The binder covered a largely nonpolar surface of an ABC transporter ATP-binding protein from Chitinophagaceae. At one end lay a patch of aromatic and aliphatic side chains from a helix and its neighboring loop. At the other lay a loop containing methionine, leucine and proline, bordered by lysines.

Target sequence: MLELTSVQKSFNGKQVLDIPSLRLDQGIYWLKGANGSGKSTLFKILAGMLPGKGEISIQGTSQAKQPVAYRQLISHSPAEPVFPPFITGDELIGFVSSVKKGTSKQIDEIKQRLEIGNYTANPTGSYSSGMLKKLSLLLAFTGQPEWILLDEPFTTLDTQAQQHLHTLISDRHKGGTSFIITSHHDLETPDLKFDRVFRILDTKLKEELPV

The starting design was a 63-residue minibinder with two helices: MLTFEELAQELSDFFTSQFFDAYDEYQELKKNGEDTSEYEEFFKLQAKILAEQIEQWRKRRKR

Backbone model:
């Protein structure tokens, strides 16, 4: 269970997020909202990349009281991933795998599923936007996080890669992993169904009823 | 080819790049003379985490 209590964020005195309470059981969730509504801000707060007020926990592990343990339970792929240009994908994968306790078997499986080729031996400065997105996704799926936050994960992917990502999400969810996913486009496919849908509007998080 | 020290710097840059929004807010607060203590504590924590992650990665790399 991912729990938020009194989560608030302001920039320059202007409130961006005000979430009194949210409890998410294991599931796949869609987070909707206009650009600038606070979706990426919420993800960065949940991932521990931006400070916010309130309390956040996963399975009773507090982000504030147990930050190292909490960081093991959640991963994040940002909308526009950026990497230092001289490091190789393989070097980044090795680092993240060490931190998240991934295995070479797991990494090879993700590479196959996302069609990530041997170009990961090259520095990331040579990658296309699609290659950067695939690397970001691989890093987010590395290890056994309980929650994976995917910000606009389908952008810059071709149709085949999008399908492979759908099946990867579905298979990981069957194994117990939960997801929050943002997108500007409709995400529902035969292989991916959302348990609940939320929208950020006017700093508030509102649940939308399924059709 | 990166040397070990160059690679460690690139990994540190990757880690810190995740916090650019927090750094931008910290700089804005500092510019305005507002309280920055929350962000200072946040960055101290991230520096501790980074140091632990680099050491863990360094040990596994050497075997």
């Amino acid at each position: 269970m991912l729990e938020l209590t009194s989560v608030q964020k302001s920039f320059n005195g202007k409130q961006v997020l005000d979430i009194p309470s949210l409890r998410l059981d294991q599931g796949i969730y869609w987070l909707k909202g206009a650009n600038g509504s606070g979706k990426s801000t919420l993800f960065k707060i949940l991932a521990g990349m931006l400070p916010g007020k309130g309390e956040i926990s996963i399975q009773g592990t507090s982000q504030a009281k147990q930050p190292v343990a909490y960081r093991q339970l959640i991963s994040h792929s940002p909308a526009e991933p950026v990497f230092p240009p001289f490091i190789t994908g393989d070097e980044l994968i090795g680092f993240v795998s060490s931190v998240k306790k991934g295995t070479s078997k797991q990494i090879d499986e993700i590479k196959q599923r996302l069609e990530i080729g041997n170009y990961t031996a090259n520095p990331t400065g040579s990658y296309s936007s699609g290659m950067l997105k695939k690397l970001s996704l691989l890093l987010a799926f590395t290890g056994q996080p309980e929650w994976i936050l995917l910000d606009e994960p389908f952008t810059t992917l071709d149709t085949q890669a999008q399908q492979h990502l759908h099946t990867l999400i579905s298979d990981r969810h069957k194994g117990g992993t939960s997801f929050i996913i943002t997108s500007h486009h409709d995400l529902e496919t035969p292989d991916l169904k959302f348990d609940r849908v939320f929208r950020i509007l006017d700093t508030k998080l509102k649940e939308e009823l399924p059709v | 080819m990166l040397t070990f020290e160059e690679l460690a710097q690139e990994l540190s840059d990757f880690f810190t790049s995740q916090f650019f929004d927090a750094y931008d807010e910290y700089q804005e607060l500092k510019k305005n003379g507002e309280d920055t203590s929350e962000y200072e504590e946040f960055f101290k924590l991230q520096a501790k985490i980074l140091a632990e992650q680099i050491e863990q990665w360094r040990k596994r790399r050497k075997r």

All structures and effects on binding described here were computed, not measured. Each variant was made from the working design, the best so far, and its changes were kept only if predicted binding improved.

## Variant 1: L2K + F14W

Binder L2, in the N-terminal loop, grazed target F86, I87 and E91, while F14 on helix 1 packed against target F83, P84 and L92. The predicted affinity of L2K + F14W was higher than that of the starting design, and it became the working design.

K2 formed a salt bridge with target E91 and a hydrogen bond to the F86 backbone. W14 kept the old contacts and also reached target F95, V96 and L139, probably filling the hydrophobic pocket more completely. Either change could have supplied the gain.

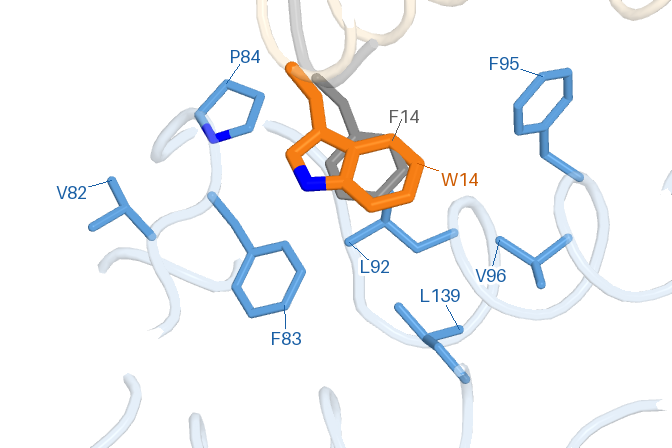
F14W beside target F83, P84, L92, F95, V96 and L139, with the old side chain gray, the new one orange and target residues blue. Each close-up shows one of several predicted models, with close polar atoms joined by dashes; the description keeps to bonds found in a majority of the models.

## Variant 2: Y39S + I49L

On helix 2, Y39 hydrogen-bonded to target K9 and rested on P51, and I49 lay against target V68. There was reason to expect that Y39S + I49L made binding much weaker.

S39 had no lasting contact, and L49 only brushed target V68 and R71. Serine kept a hydroxyl but presumably lacked the reach and flat ring that had let tyrosine serve two partners.

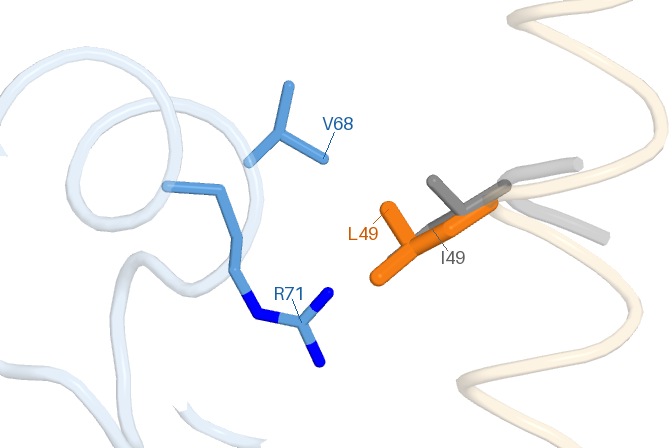
I49L with target V68 and R71.

## Variant 3: A22L + F42Y + Q53R

A22 on helix 1 lightly touched target M49, L50 and P51. On helix 2, F42 packed along the target's G48 to P51 loop, and Q53 against target F95 and V99. A22L + F42Y + Q53R was modelled as a far looser binder than the working design.

No reliable pose emerged, so there were no contacts to interpret. Enlarging two side chains that faced the same loop may have crowded it.

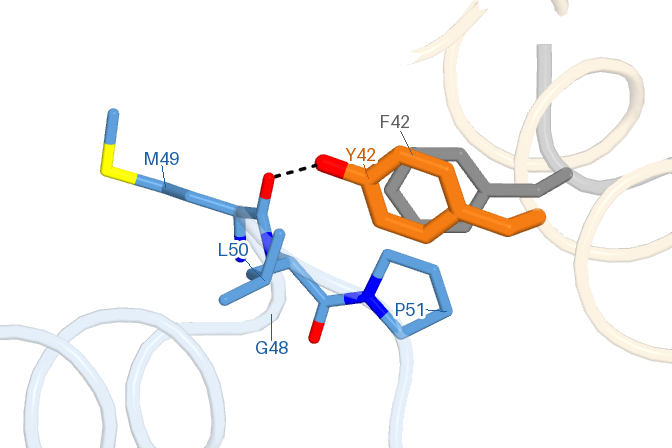
F42Y with target G48, M49, L50 and P51.

## Variant 4: W14M + E28N

W14 filled the pocket around target L92, and E28, further along helix 1, skimmed target N12. Relative to the working design, W14M + E28N made a poorer predicted binder.

M14 retained only target P84 and L92, while N28 stayed as marginal as E28. The likelier cause was that a slim, flexible methionine could not replace the broad indole ring.

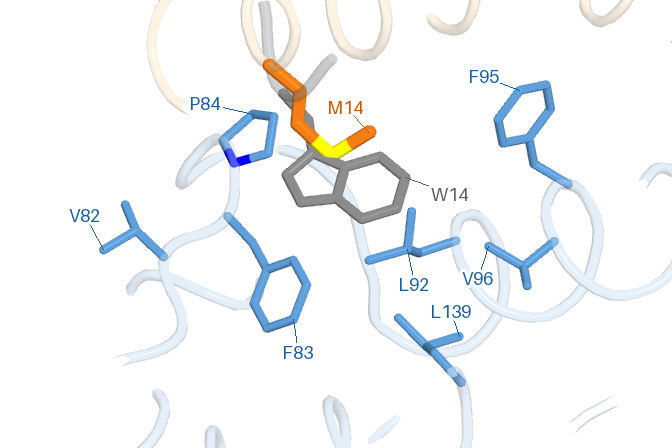
W14M among target F83, P84, L92, F95, V96 and L139.

## Variant 5: Q18F + A22W + R60T

On helix 1, Q18 lay against target M49, and A22 just reached the same loop. R60, late in helix 2, packed on target S98 and hydrogen-bonded to its backbone. With Q18F + A22W + R60T, the modelled complex seemed far more loosely bound.

The binder could not be placed with confidence. This had now happened with both enlargements of A22, hinting at little room there, although other changes accompanied each.

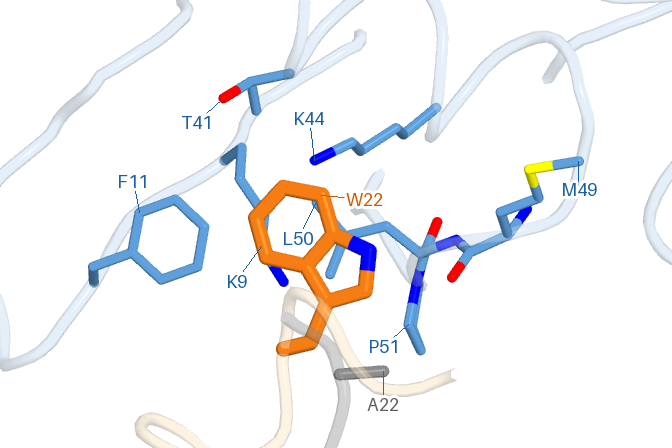
A22W, with the variant laid onto the earlier design's pose, near target K9, F11, K44, M49, L50 and P51.

## Variant 6: L50I + R60M

Binder L50, on helix 2, had only slight contact with target F95, and R60 held target S98 by packing and a backbone hydrogen bond. L50I + R60M was expected to leave binding about as it was, and was not kept.

I50 packed on F95, and M60 stayed against S98 without the hydrogen bond. Either that bond mattered little or the added packing offset its loss.

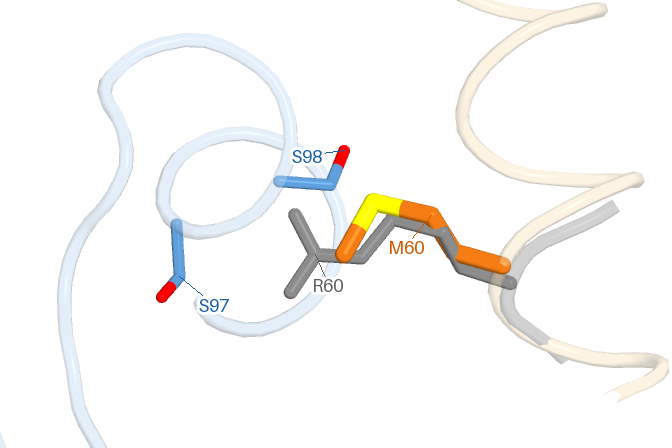
R60M with target S97 and S98.

## Variant 7: W14V + F42Y

W14 occupied the target's hydrophobic pocket, and F42 covered its G48 to P51 loop. For W14V + F42Y, computed affinity was far lower than for the working design.

V14 touched target P84, I87 and L92 but lost F83, F95, V96 and L139. Y42 hydrogen-bonded to the backbone of target G48, M49 and L50, yet packed only on L50 and P51. The new polar bonds apparently could not repay the lost nonpolar contact.

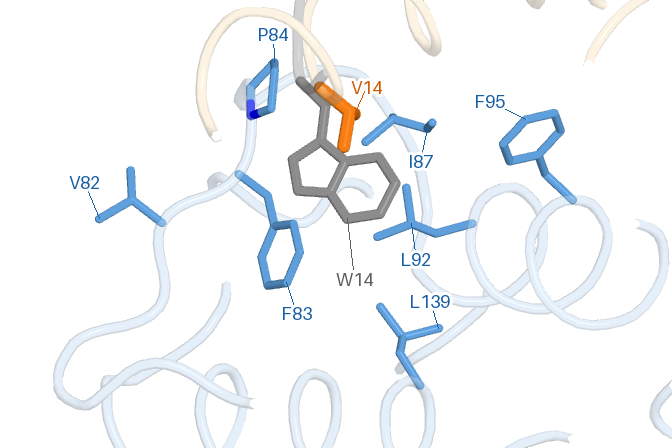
W14V among target F83, P84, I87, L92, F95 and L139.

## Variant 8: K2E + E28K

K2 bonded to target E91 and the F86 backbone, whereas E28 hardly reached target N12. The predictions suggested that K2E + E28K made binding weaker.

Neither new residue held a steady contact. Since E28 had touched so little, the loss probably came from position 2, where glutamate could neither pair with the acidic E91 nor donate a hydrogen bond.

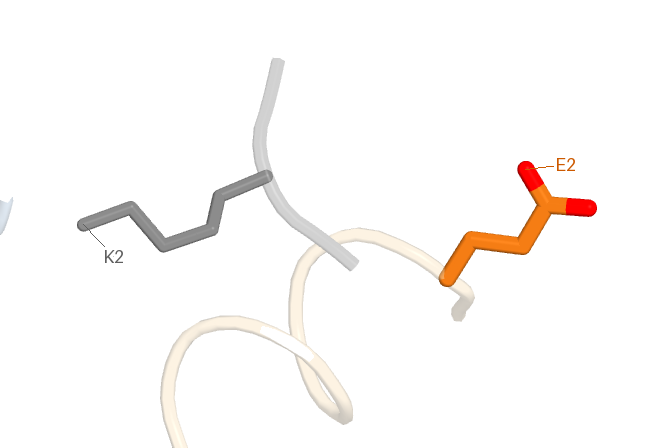
K2E, with the old binder laid onto the new pose and no target residue close enough to be drawn.

## Variant 9: E25S + R60Y

E25 on helix 1 formed a salt bridge with target K9 and lay against target F11, while R60 engaged target S98. E25S + R60Y was predicted to bind more loosely than the working design.

Both new residues kept the packing but lost the polar bond, and binder I54 came away from target F95. The same two bonds had vanished in variant 6 without evident cost, so their loss alone did not explain this result.

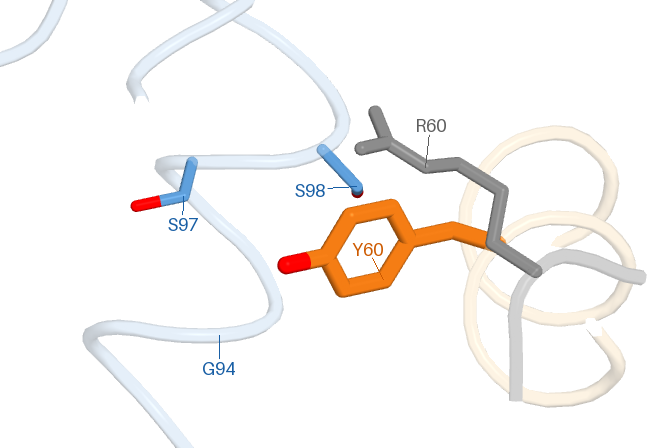
R60Y with target G94, S97 and S98.

## Variant 10: K2Y + L7R + Y39L

K2 bonded to target F86 and E91, L7 on helix 1 packed against target I87 and E91, and Y39 joined target K9 and P51. Against the working design, K2Y + L7R + Y39L gave a poorer binder in the prediction.

Y2 made no stable contact. R7 took over the salt bridge to E91 but left I87, and L39 kept P51 without bonding to K9. Relocating the positive charge seemingly did not make up for these losses.

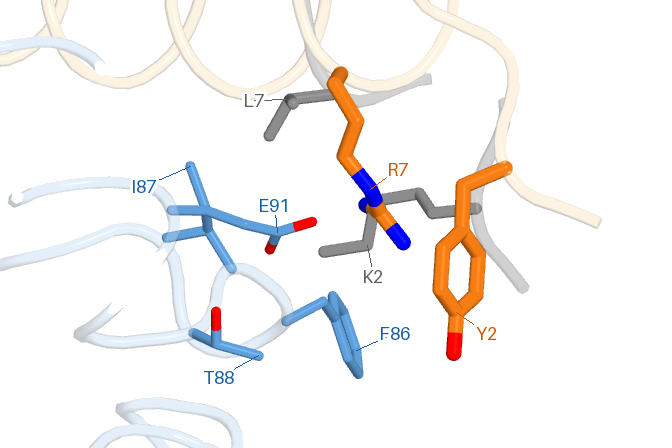
L7R and K2Y with target F86, I87, T88 and E91.

## Variant 11: D13E + L45A

D13 on helix 1 had no persistent partner, and L45 on helix 2 sat against target P67. With D13E + L45A, the computed complex seemed more tightly bound, and this became the working design.

E13 just reached target P84, and A45 still packed on P67. Elsewhere, binder E38 gained target P51 and a salt bridge to K53, and binder Q46 bonded to the target G48 backbone. The smaller alanine may have let helix 2 settle closer, though it was not tested alone.

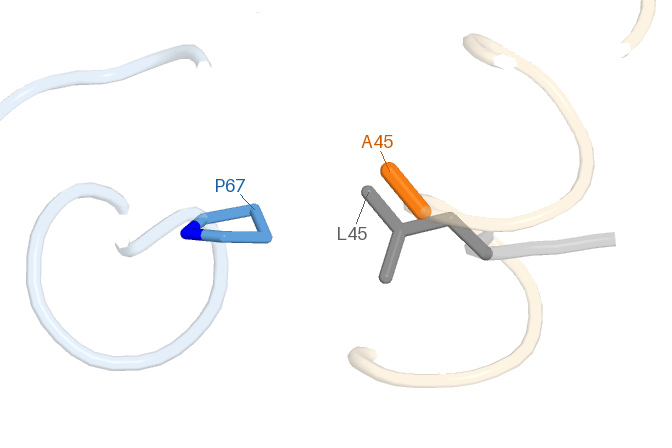
L45A with target P67.

## Variant 12: W14I + E38D + A45N

W14 sat in the pocket, E38 on helix 2 touched target P51 and paired with K53, and A45 met target P67. W14I + E38D + A45N was expected to weaken binding greatly.

I14 touched only target P84 and I87. D38 kept the salt bridge but lost its packing, and N45 stayed on P67. As with methionine and valine at position 14, an underfilled pocket was the likeliest explanation.

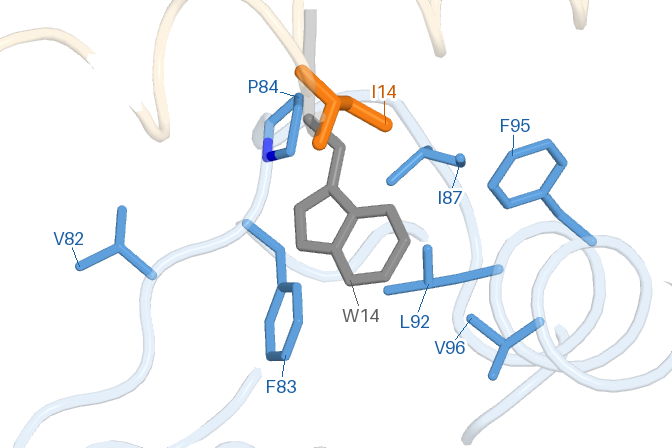
W14I among target F83, P84, I87, L92, F95 and V96.

## Variant 13: K2Y + Y39V + K48L

K2 held target F86 and E91, Y39 held target K9 and P51, and K48 on helix 2 lay against target V68. The predicted affinity of K2Y + Y39V + K48L was lower than the working design's.

Y2 packed on target I87 but made neither of lysine's bonds, while V39 and L48 only grazed P51 and V68, respectively. Binder W14 also lost target V96 and L139. The missing polar bonds at positions 2 and 39 plausibly contributed, as in variant 10.

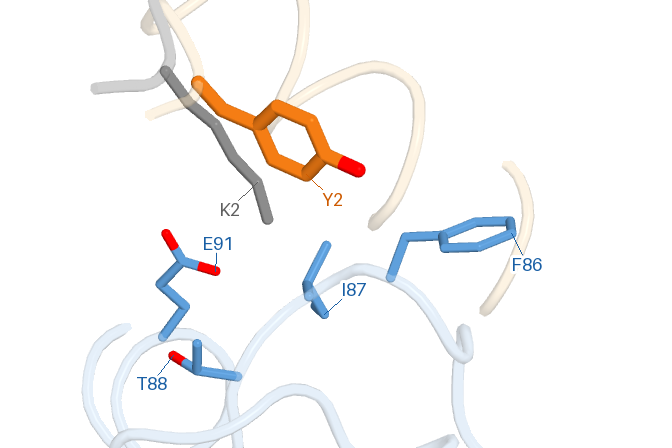
K2Y with target F86, I87, T88 and E91.

## Variant 14: L11F + F19L + E38L

On helix 1, L11 packed against target I87 and F95, and F19 against target M49. E38 touched target P51 and paired with K53. There was reason to expect stronger binding from L11F + F19L + E38L, which became the working design.

Binder F11 added target E91 to the leucine's partners, and L19 kept M49. L38 gave up the salt bridge and lay on target P51 and G52. Better nonpolar coverage may have outweighed an exposed ion pair, but no single change could be credited.

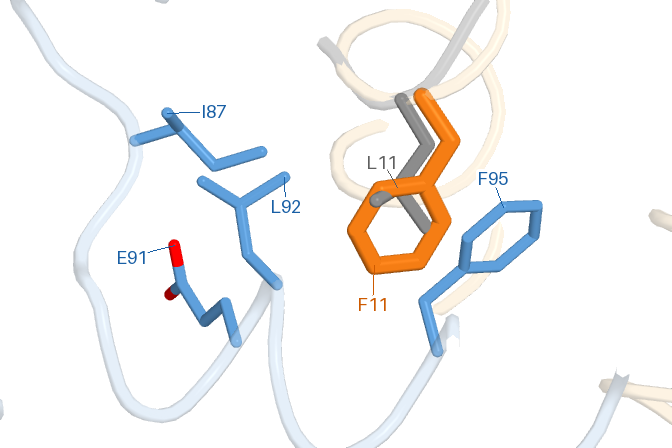
L11F with target I87, E91, L92 and F95.

## Variant 15: L19M + F42Y + K48R

L19 rested on target M49, F42 spanned target G48 to P51, and K48 brushed target V68. L19M + F42Y + K48R was modelled as a looser binder than the working design.

M19 lost steady contact, and R48 packed on target P67. Y42 hydrogen-bonded to the target M49 backbone but lost G48, and binder W14 lost target F95 and V96. Every variant carrying Y42 had fared worse, suggesting that its hydroxyl disturbed the fit, though it never came alone.

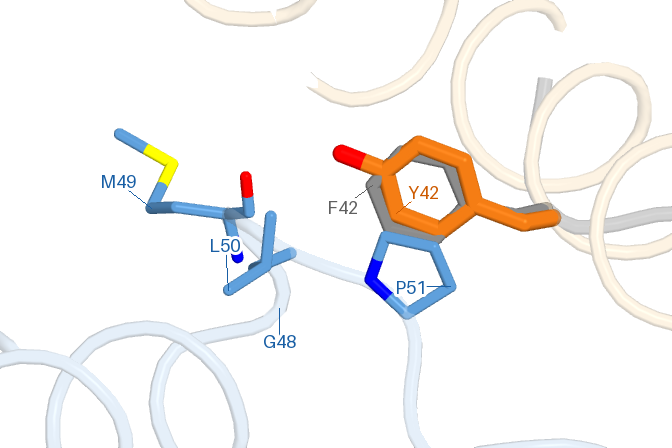
F42Y with target G48, M49, L50 and P51.

## Variant 16: M1G + I49V

M1, at the binder's N terminus, had no steady partner, and I49 packed against target P67, V68 and R71. M1G + I49V gave a predicted binder about equivalent to the working design, and was not adopted.

G1 was likewise unengaged, and V49 kept all the isoleucine's partners. Valine shares isoleucine's branching next to the backbone, which may explain why it held these contacts while leucine in variant 2 had barely made contact.

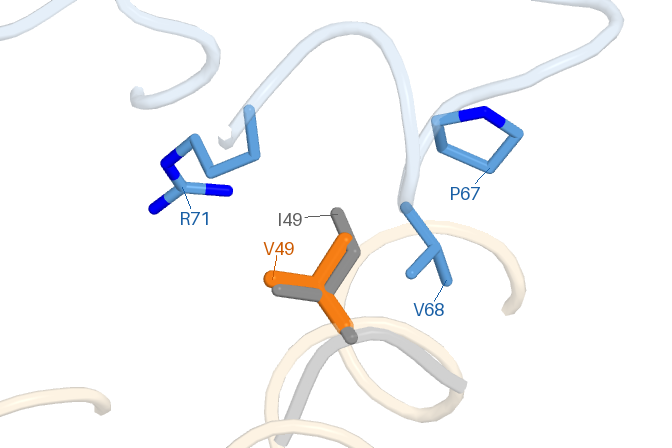
I49V with target P67, V68 and R71.

## Variant 17: D21T + F42N

D21 on helix 1 formed a salt bridge with target K44, and F42 lay along target G48 to P51. With D21T + F42N, the modelled complex seemed much more loosely bound.

No dependable pose was found. Removing both a charge pair and the ring covering the loop probably left this end of the interface with too little to hold it.

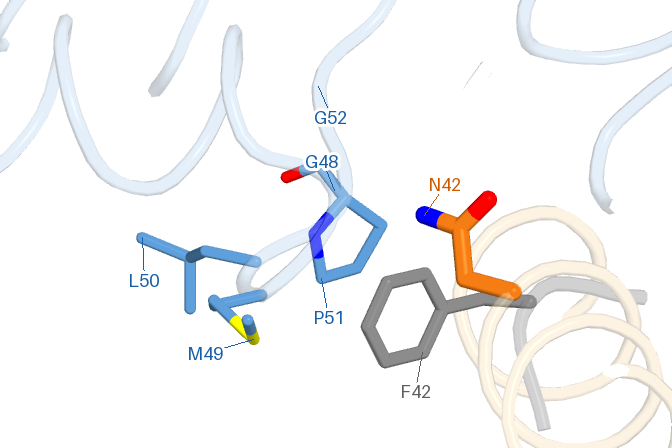
F42N, with the variant laid onto the earlier design's pose, beside target G48, M49, L50, P51 and G52.

## The resulting design

The best design overall was variant 14, which carried L2K + L11F + D13E + F14W + F19L + E38L + L45A. It was predicted to bind far better than the starting design, with a confidently modelled interface.

Its sequence was: MKTFEELAQEFSEWFTSQLFDAYDEYQELKKNGEDTSLYEEFFKAQAKILAEQIEQWRKRRKR

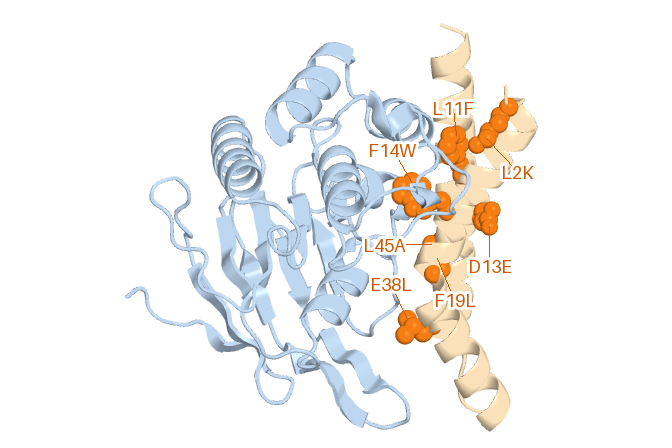
The whole final complex, with the target pale blue, the binder pale orange and the side chains that differ from the start as orange spheres.

## What the target wanted

The predictions favored an aromatic anchor at each end of the surface. Binder W14 filled the pocket of target F83, P84, L92, F95, V96 and L139, with binder F11, I54 and W57 also covering F95. Binder F42 lay along the target's G48 to P51 loop, supported by leucines at 19 and 38 and by Y39, whose ring met target P51 while its hydroxyl reached K9. Between the anchors, alanine sufficed at binder position 45, and isoleucine or valine suited 49.

At the rim, the favored design matched the target's charges: binder K2 with target E91, D21 with K44, and E25 with K9. Not every polar bond appeared necessary, since those of binder E38 and R60 were given up in variants with no net predicted loss.

The predictions argued against aliphatic residues at binder position 14, tyrosine or asparagine at 42, smaller residues at 39, glutamate or tyrosine at 2, and bulk at 22. Because every variant combined changes, these preferences remained inferences from patterns across variants.